Designing a nanobody against the CBM3 domain of endoglucanase F

The site on the CBM3 domain of Acetivibrio thermocellus endoglucanase F mixes aromatic rings with small polar side chains across strands and loops. A binder must cover the rings while replacing the hydrogen bonds that buried polar groups would otherwise make with water. All structures and binding effects here are computed predictions, not measurements.

The target sequence is: TPGEEFYVEAAVNAAGPGFVNIKASIINKSGWPARGSDKLSAKYFVDISEAVAKGITLDQITVQSTTNGGAKVSQLLPWDPDNHIYYVNIDFTGINIFPGGINEYKRDVYFTITAPYGEGNWDNTNDFSFQGLEQGFTSKKTEYIPLYDGNVRVWGKVPD

The starting nanobody is: QVQLVESGGGLVQPGGSLRLSCVASGFTSPSMRILVMGWFRQAPGKEREGLSLIYTDRSGKTSYSDSVKGRFTISRDNAKNTVYLQMNSLKPEDTAVYYCVAYVRDYNRIYIYWGQGTQVTVSS

Structure prediction before any mutation:
Amino acid sequence: TPGEEFYVEAAVNAAGPGFVNIKASIINKSGWPARGSDKLSAKYFVDISEAVAKGITLDQITVQSTTNGGAKVSQLLPWDPDNHIYYVNIDFTGINIFPGGINEYKRDVYFTITAPYGEGNWDNTNDFSFQGLEQGFTSKKTEYIPLYDGNVRVWGKVPD
Amino acid sequence: QVQLVESGGGLVQPGGSLRLSCVASGFTSPSMRILVMGWFRQAPGKEREGLSLIYTDRSGKTSYSDSVKGRFTISRDNAKNTVYLQMNSLKPEDTAVYYCVAYVRDYNRIYIYWGQGTQVTVSS
């Protein structure tokens, strides 16, 4: 299994009270053999426990994407709603990402998750996918944003 | 309605300096607040890349990409809704269109506004 041939890099572009703006890069560097995929997707996991404790409902949390590389970027979808774990789905179905060329092996996605303003309404530090990300503009490989080829996880980890 | 206008671009020799300015205006709602301002750039044939951000709160926290850290300095004047980028030790690789960005909260949404861009060219 070519686990390190498909991967995700990410950075926190900006974050503050009630929001986070994430850059994620979906990367296909398969090489022996080189393999395209038009069914890649990634999941960005969040824990909304603190929002729930403040009475914030899911419909008050908005996902916006300004540059998505052709992906469909979802609102928050349930992963483990009893424990308040949700995710943003970044879906490149129908877009072939092939290992080759200068810019054809990767797709960049920017998205923002926004909650109502207020102290304690949103906490990026308890989000599974926020682990290890640097605030700023330098993307780093991360295992906490898993990548799927169709229904098969080809990179990364999911929360418990 | 919110507009960002950059100025200060131009032609400069390698090793030189430029200072960019960006003024935000057009706030039509009393609930609108600028949370973060900053600078991105796009060189020919490349994707837009983030350079620096500055936060509007008391901390005034800043961040820089590795490509410009130590050479570029971001600052702001809160009273004027203006952000500046001081660019020193410029290299030909810094040639790009430089865009101002602002993250503006209005209630429970963040709106991201971009300026029209200002050209910076570094060449002999």
């Amino acid at each position: 299994t070519p686990g390190e041939e498909f991967y995700v890099e990410a950075a926190v572009n900006a974050a503050g009270p009630g929001f986070v703006n994430i850059k994620a890069s979906i990367i296909n560097k398969s090489g022996w053999p080189a393999r395209g995929s038009d069914k890649l997707s990634a999941k960005y996991f969040v824990d909304i426990s603190e929002a729930v404790a403040k009475g914030i409902t899911l419909d008050q949390i908005t996902v916006q994407s300004t540059t998505n590389g052709g992906a469909k970027v979802s609102q928050l979808l349930p992963w483990d709603p009893d424990n308040h774990i949700y995710y943003v789905n970044i879906d490149f179905t129908g877009i072939n990402i092939f290992p080759g060329g200068i810019n054809e092996y990767k797709r960049d996605v920017y998205f923002t998750i926004t909650a109502p303003y207020g102290e304690g309404n949103w906490d990026n530090t308890n989000d599974f996918s926020f682990q290890g990300l640097e605030q700023g503009f330098t993307s780093k490989k991360t295992e906490y944003i898993p990548l799927y080829d169709g229904n098969v996880r080809v990179w990364g980890k999911v929360p418990d | 309605q919110v507009q960002l206008v950059e100025s200060g671009g131009g032609l400069v020799q390698p090793g030189g300096s430029l200072r960019l300015s960006c003024v935000a205006s057009g706030f039509t709602s009393p609930s609108m607040r600028i949370l973060v301002m900053g600078w991105f750039r796009q060189a020919p044939g490349k994707e837009r890349e983030g350079l620096s951000l500055i936060y509007t709160d008391r901390s005034g926290k800043t961040s820089y990409s590795d490509s410009v850290k130590g050479r570029f300095t971001i600052s702001r004047d809160n009273a004027k809704n203006t952000v500046y980028l001081q660019m020193n030790s410029l290299k030909p690789e810094d040639t790009a269109v430089y865009y101002c960005v602002a993250y503006v909260r209005d209630y429970n949404r963040i709106y991201i506004y971009w300026g029209q861009g200002t050209q910076v060219t570094v060449s002999s």

Numbering runs sequentially along each chain. Every swap is in the binder, and each mutant is compared with the parent sequence, the best design so far.

The first mutant combines K61→T, I110→V, Y111→D and I112→V. In CDR3, I110 packs against target F19, T112 and T114 and bonds through its backbone to Q64. Binder Y111 has no steady partner, I112 grazes target N21 and T112, and K61 in CDR2 grazes target Q135. The predicted call is that binding is down. V110 loses target T112 and Q64, although D111 picks up Q64. The new bond may not repay the thinner packing.

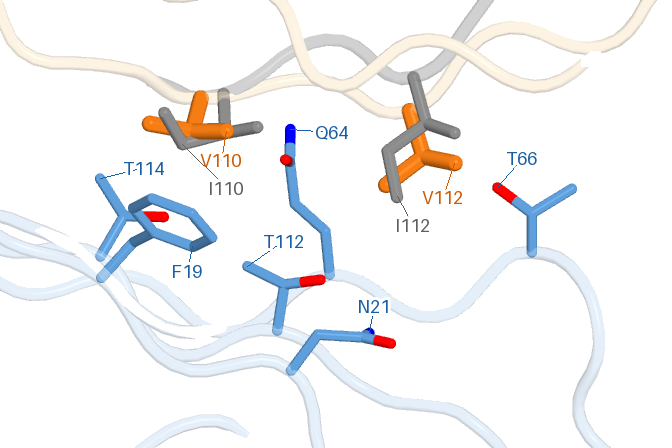
I110→V and I112→V near target F19, T112 and T114, with old side chains gray, new ones orange and target residues blue. Only one of the repeated predictions is pictured each time, with dashes for its possible hydrogen bonds; the discussion ignores those that don't recur across predictions.

Next come Y103→V, R105→M, I110→Y and I112→K, all in CDR3. Y103 touches target A14 and hydrogen-bonds to N21, while R105 lies against target Y117 and bonds to the backbone of P17 and A115. The computed verdict is strongly destabilizing for binding. No reliable pose emerges, so contacts cannot identify the cause.

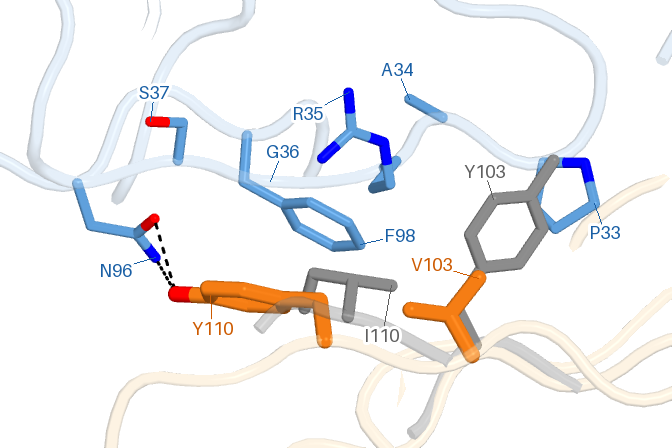
I110→Y and Y103→V, with the old binder laid onto the new pose near target P33, R35 and F98.

V36→Y changes a CDR1 residue that grazes target F19, and L53→W a CDR2 residue resting on target A14 and F137. According to the prediction, this mutant binds about as well as the parent sequence. Y36 covers target A14 and F19, and W53 adds N13. However, the pose shifts and binder Y55 loses its bond to target Q135, so gains and losses may cancel.

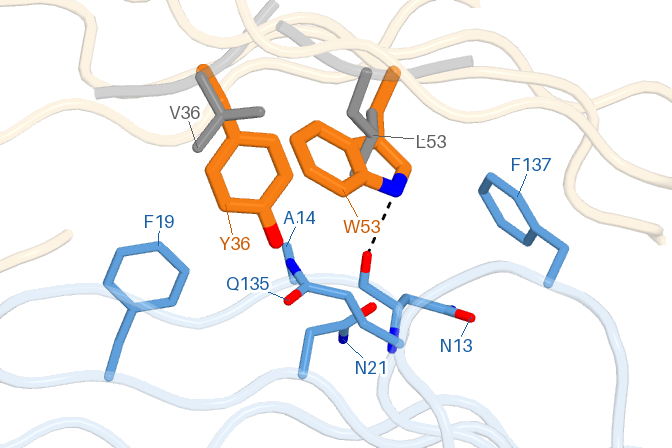
L53→W and V36→Y near target N13, A14, F19 and F137.

The next mutant joins V36→I, S59→G, K61→T and I110→V. Of the old residues, only I110 is firmly engaged, and S59 in CDR2 has no steady partner. The predicted call is that binding is flat. I36 meets target F19, while V110 again gives up T112 and Q64, perhaps an even trade.

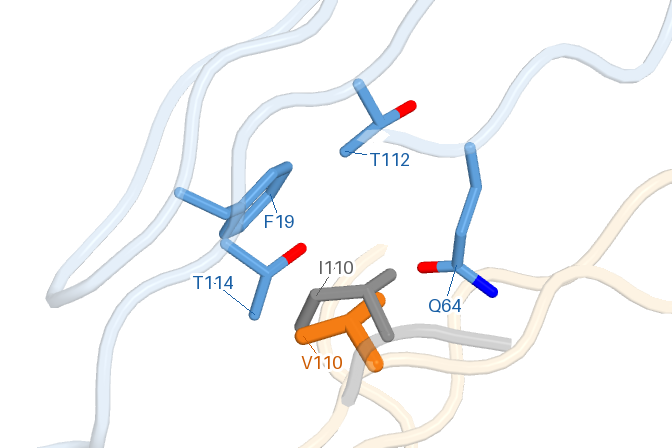
I110→V near target F19, Q64, T112 and T114.

R105→L and R109→S remove two CDR3 arginines, the first bonded to the target backbone and the second resting on target T62. The computed verdict is slightly stabilizing for binding, and both swaps enter the parent sequence. L105 keeps target Y117, and the pose shifts so that binder framework residues F40 and G50 engage target Y110. The gain may come from this reseating.

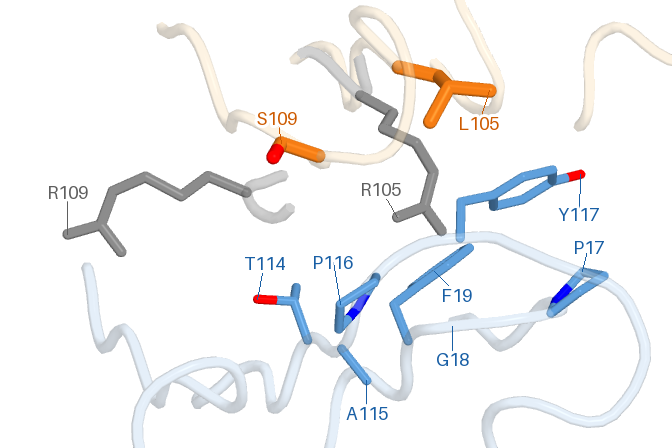
R105→L and R109→S near target P17, A115 and Y117.

R58→P in CDR2 comes with D106→L, S109→L and I110→L in CDR3. Only I110 has steady partners, now target F19 and T114. According to the prediction, this mutant binds worse than the parent sequence. L110 keeps only F19, and the other new residues find nothing to hold. Leucine's shape may fit poorly, or proline may strain CDR2.

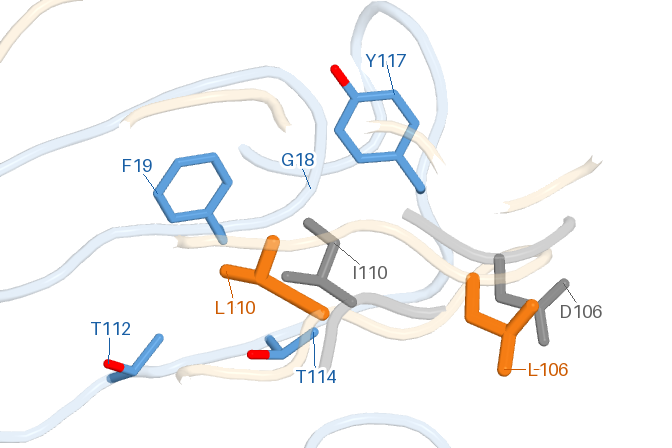
I110→L and D106→L near target F19, T114 and Y117.

M32→E and L35→V in CDR1 are combined with Y103→F and L105→R. M32 has no steady partner, both leucines touch target Y117, and Y103 contacts target F19 and T112 while bonding to N21. The predicted call is that binding is down. V35 moves to target F19, F103 cannot hydrogen-bond to N21, and R105 regains backbone bonds. The shifted pose loses the framework contacts with target Y110, which may explain the decline.

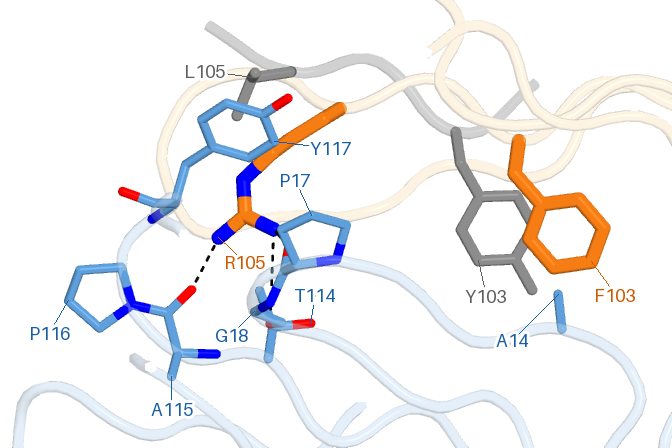
L105→R and Y103→F near target A14, P17, A115 and Y117.

R33→V in CDR1 and N108→Y in CDR3 replace residues that both hydrogen-bond to target Y117. The computed verdict is destabilizing for binding. Y108 keeps the backbone-to-backbone bond, but V33 makes no steady contact, and binder I110 leaves target T114. Either the lost arginine bond or the tyrosine's bulk could be responsible.

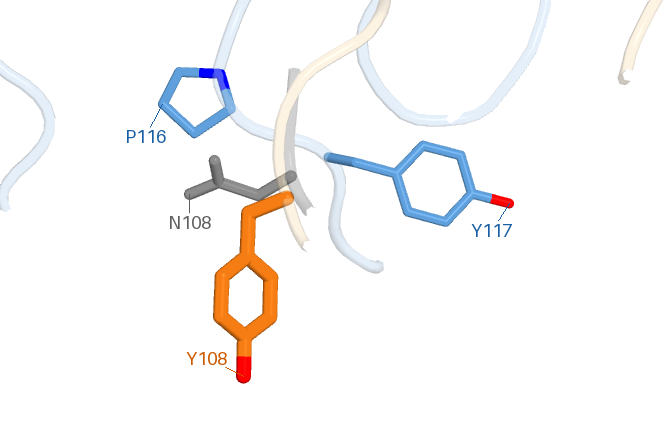
N108→Y beside target P116 and Y117.

Y103→F and L105→R now appear alone, changing the residues at target N21 and Y117. According to the prediction, this mutant binds much like the parent sequence. F103 lies against target F19 and N21, and R105 against Y117, so similar packing seems to suffice. This points to M32→E or L35→V as the source of the earlier loss.

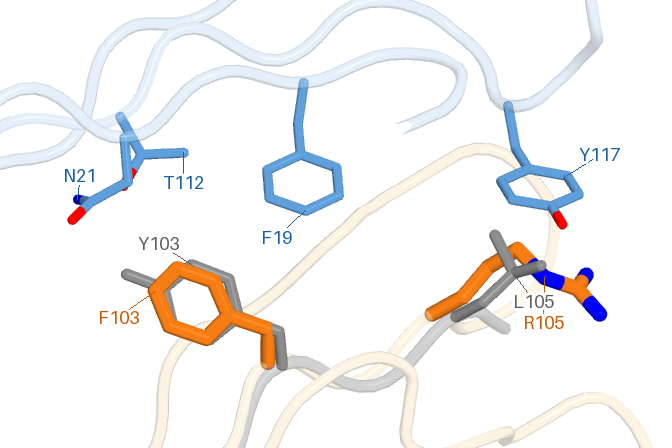
Y103→F and L105→R near target F19, N21, T112 and Y117.

Y103→F and L105→R recur with V36→A and S109→R. In the parent sequence, V36 touches target F19 and S109 has no steady partner. The predicted call is that binding is flat. Neither A36 nor R109 holds the target, but F103 spreads over target A14, F19 and N21, possibly compensating for the smaller alanine.

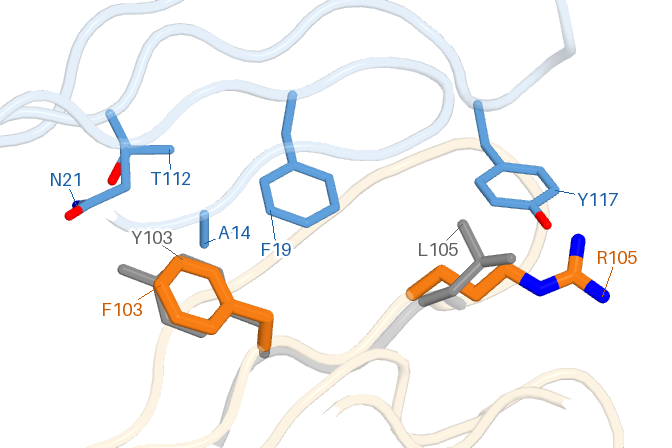
Y103→F and L105→R near target A14, F19, N21 and Y117.

S109→R and I110→V change that unengaged serine and the isoleucine on target F19 and T114. The computed verdict is stabilizing for binding, and both swaps are carried forward. R109 hydrogen-bonds to target T62 and T114, while V110 sits against F19 and Y117. Arginine suits these threonine hydroxyls, yet it made no such bonds beside isoleucine in the previous mutant, so the smaller valine may help it reach them.

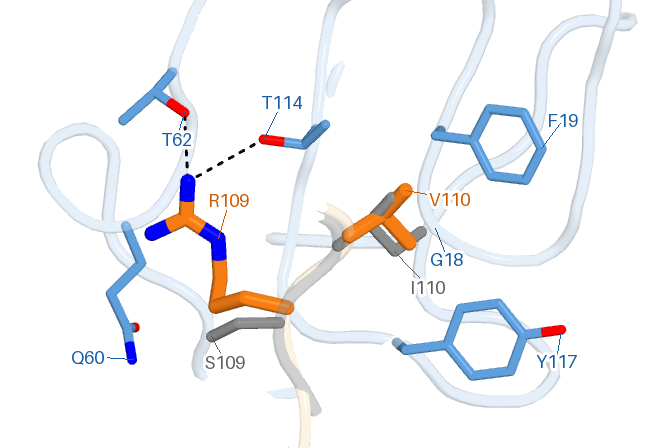
I110→V and S109→R near target F19, T62, T114 and Y117.

V36→F and N108→G alter a light contact with target F19 and the residue whose backbone bonds to target Y117. According to the prediction, this mutant binds worse than the parent sequence. F36 covers target A14 and F19, and G108 keeps the backbone bond. Elsewhere, binder Y55 loses its bond to target A15, and R109 its bond to T62, which may outweigh the added packing.

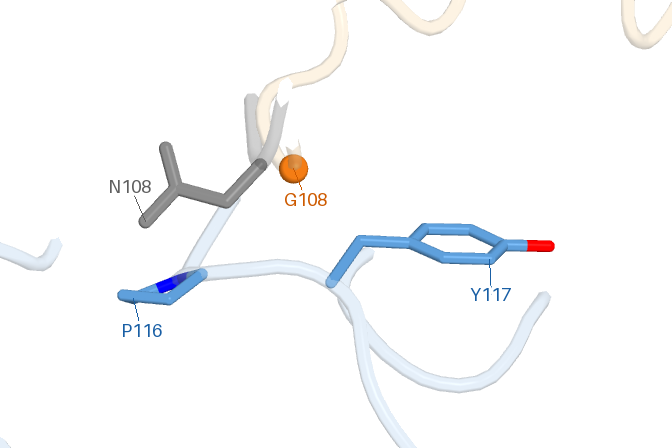
N108→G beside target P116 and Y117.

Y55→L is paired with N108→Y. Y55 in CDR2 hydrogen-bonds to target Q135 and the A15 backbone, while N108 holds the Y117 backbone. The predicted call is that binding is sharply down. L55 only brushes those partners, and although Y108 adds target P116, binder R109 loses both threonine bonds. Leucine's inability to replace the tyrosine's bonds is a plausible cause, but N108→Y has appeared in a losing mutant before.

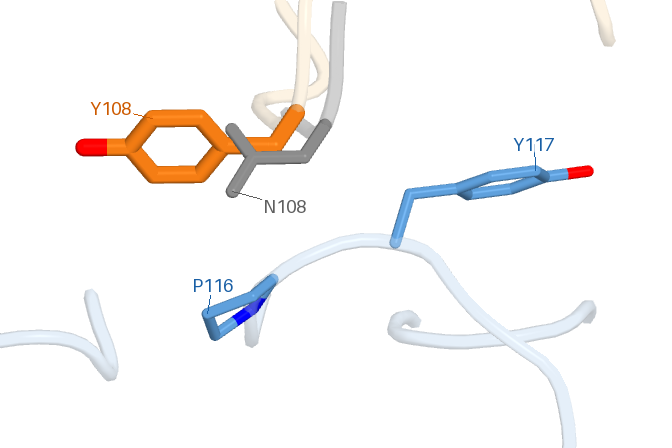
N108→Y near target P116 and Y117.

M32→A and I112→E now accompany V36→F and N108→G. M32 has no steady partner, I112 rests on target T112, and V36 and N108 meet target F19 and Y117 as before. The computed verdict is slightly stabilizing for binding, and all four swaps are kept. E112 hydrogen-bonds to target T66, F36 covers A14 and F19, and this time the bonds to A15 and T62 survive. Since V36→F and N108→G fared worse by themselves, the added pair makes the difference, plausibly because glutamate accepts a bond from the threonine hydroxyl.

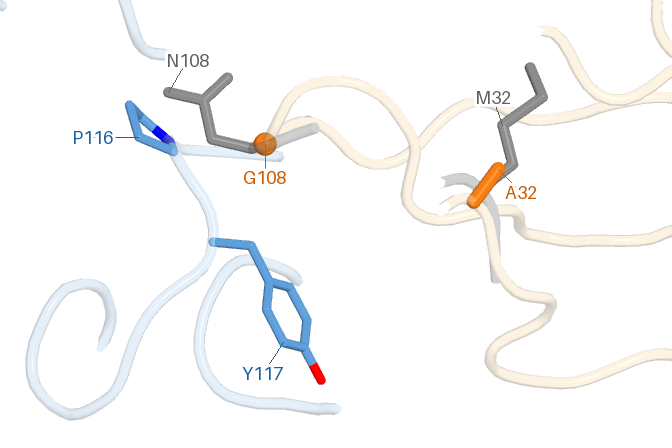
N108→G and M32→A, with target P116 and Y117.

This mutant is the best overall, carrying M32→A, V36→F, R105→L, N108→G, I110→V and I112→E, with arginine restored at 109. It is predicted to bind far better than the start, although its modelled interface is only moderately confident.

Its sequence is: QVQLVESGGGLVQPGGSLRLSCVASGFTSPSARILFMGWFRQAPGKEREGLSLIYTDRSGKTSYSDSVKGRFTISRDNAKNTVYLQMNSLKPEDTAVYYCVAYVLDYGRVYEYWGQGTQVTVSS

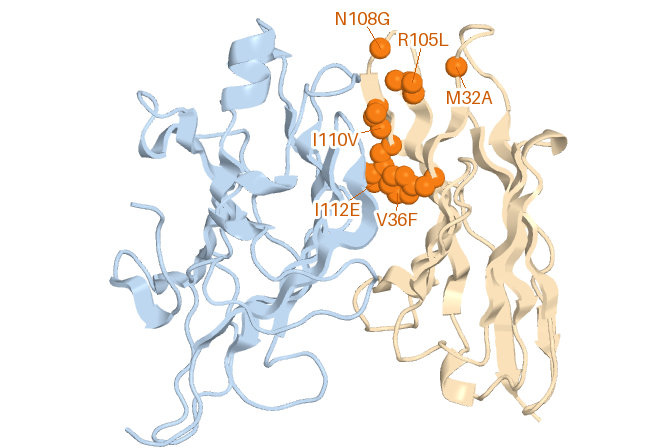
The whole final complex, with the target pale blue, the binder pale orange and side chains that differ from the start as orange spheres.

The predictions favor a binder that covers target F19 and Y117 with nonpolar side chains, here L35, F36, L105 and V110, although F36 appears in a gain only with accompanying swaps. Binder L53 covers target N13 and F137, and framework F40 and G50 engage target Y110.

Around that packing, they favor hydrogen-bonding partners: tyrosine at 55 for the target A15 backbone, arginine at 109 for target T62 and T114, and probably glutamate at 112 for target T66. Position 103 appears to accept tyrosine or phenylalanine, and position 108 bonds through its backbone, so it needs no large side chain. With the caution that these swaps were all made in groups, the predictions argue against leucine at 55, tyrosine at 108, leucine or tyrosine at 110, and replacing several engaged CDR3 residues with very different shapes at once.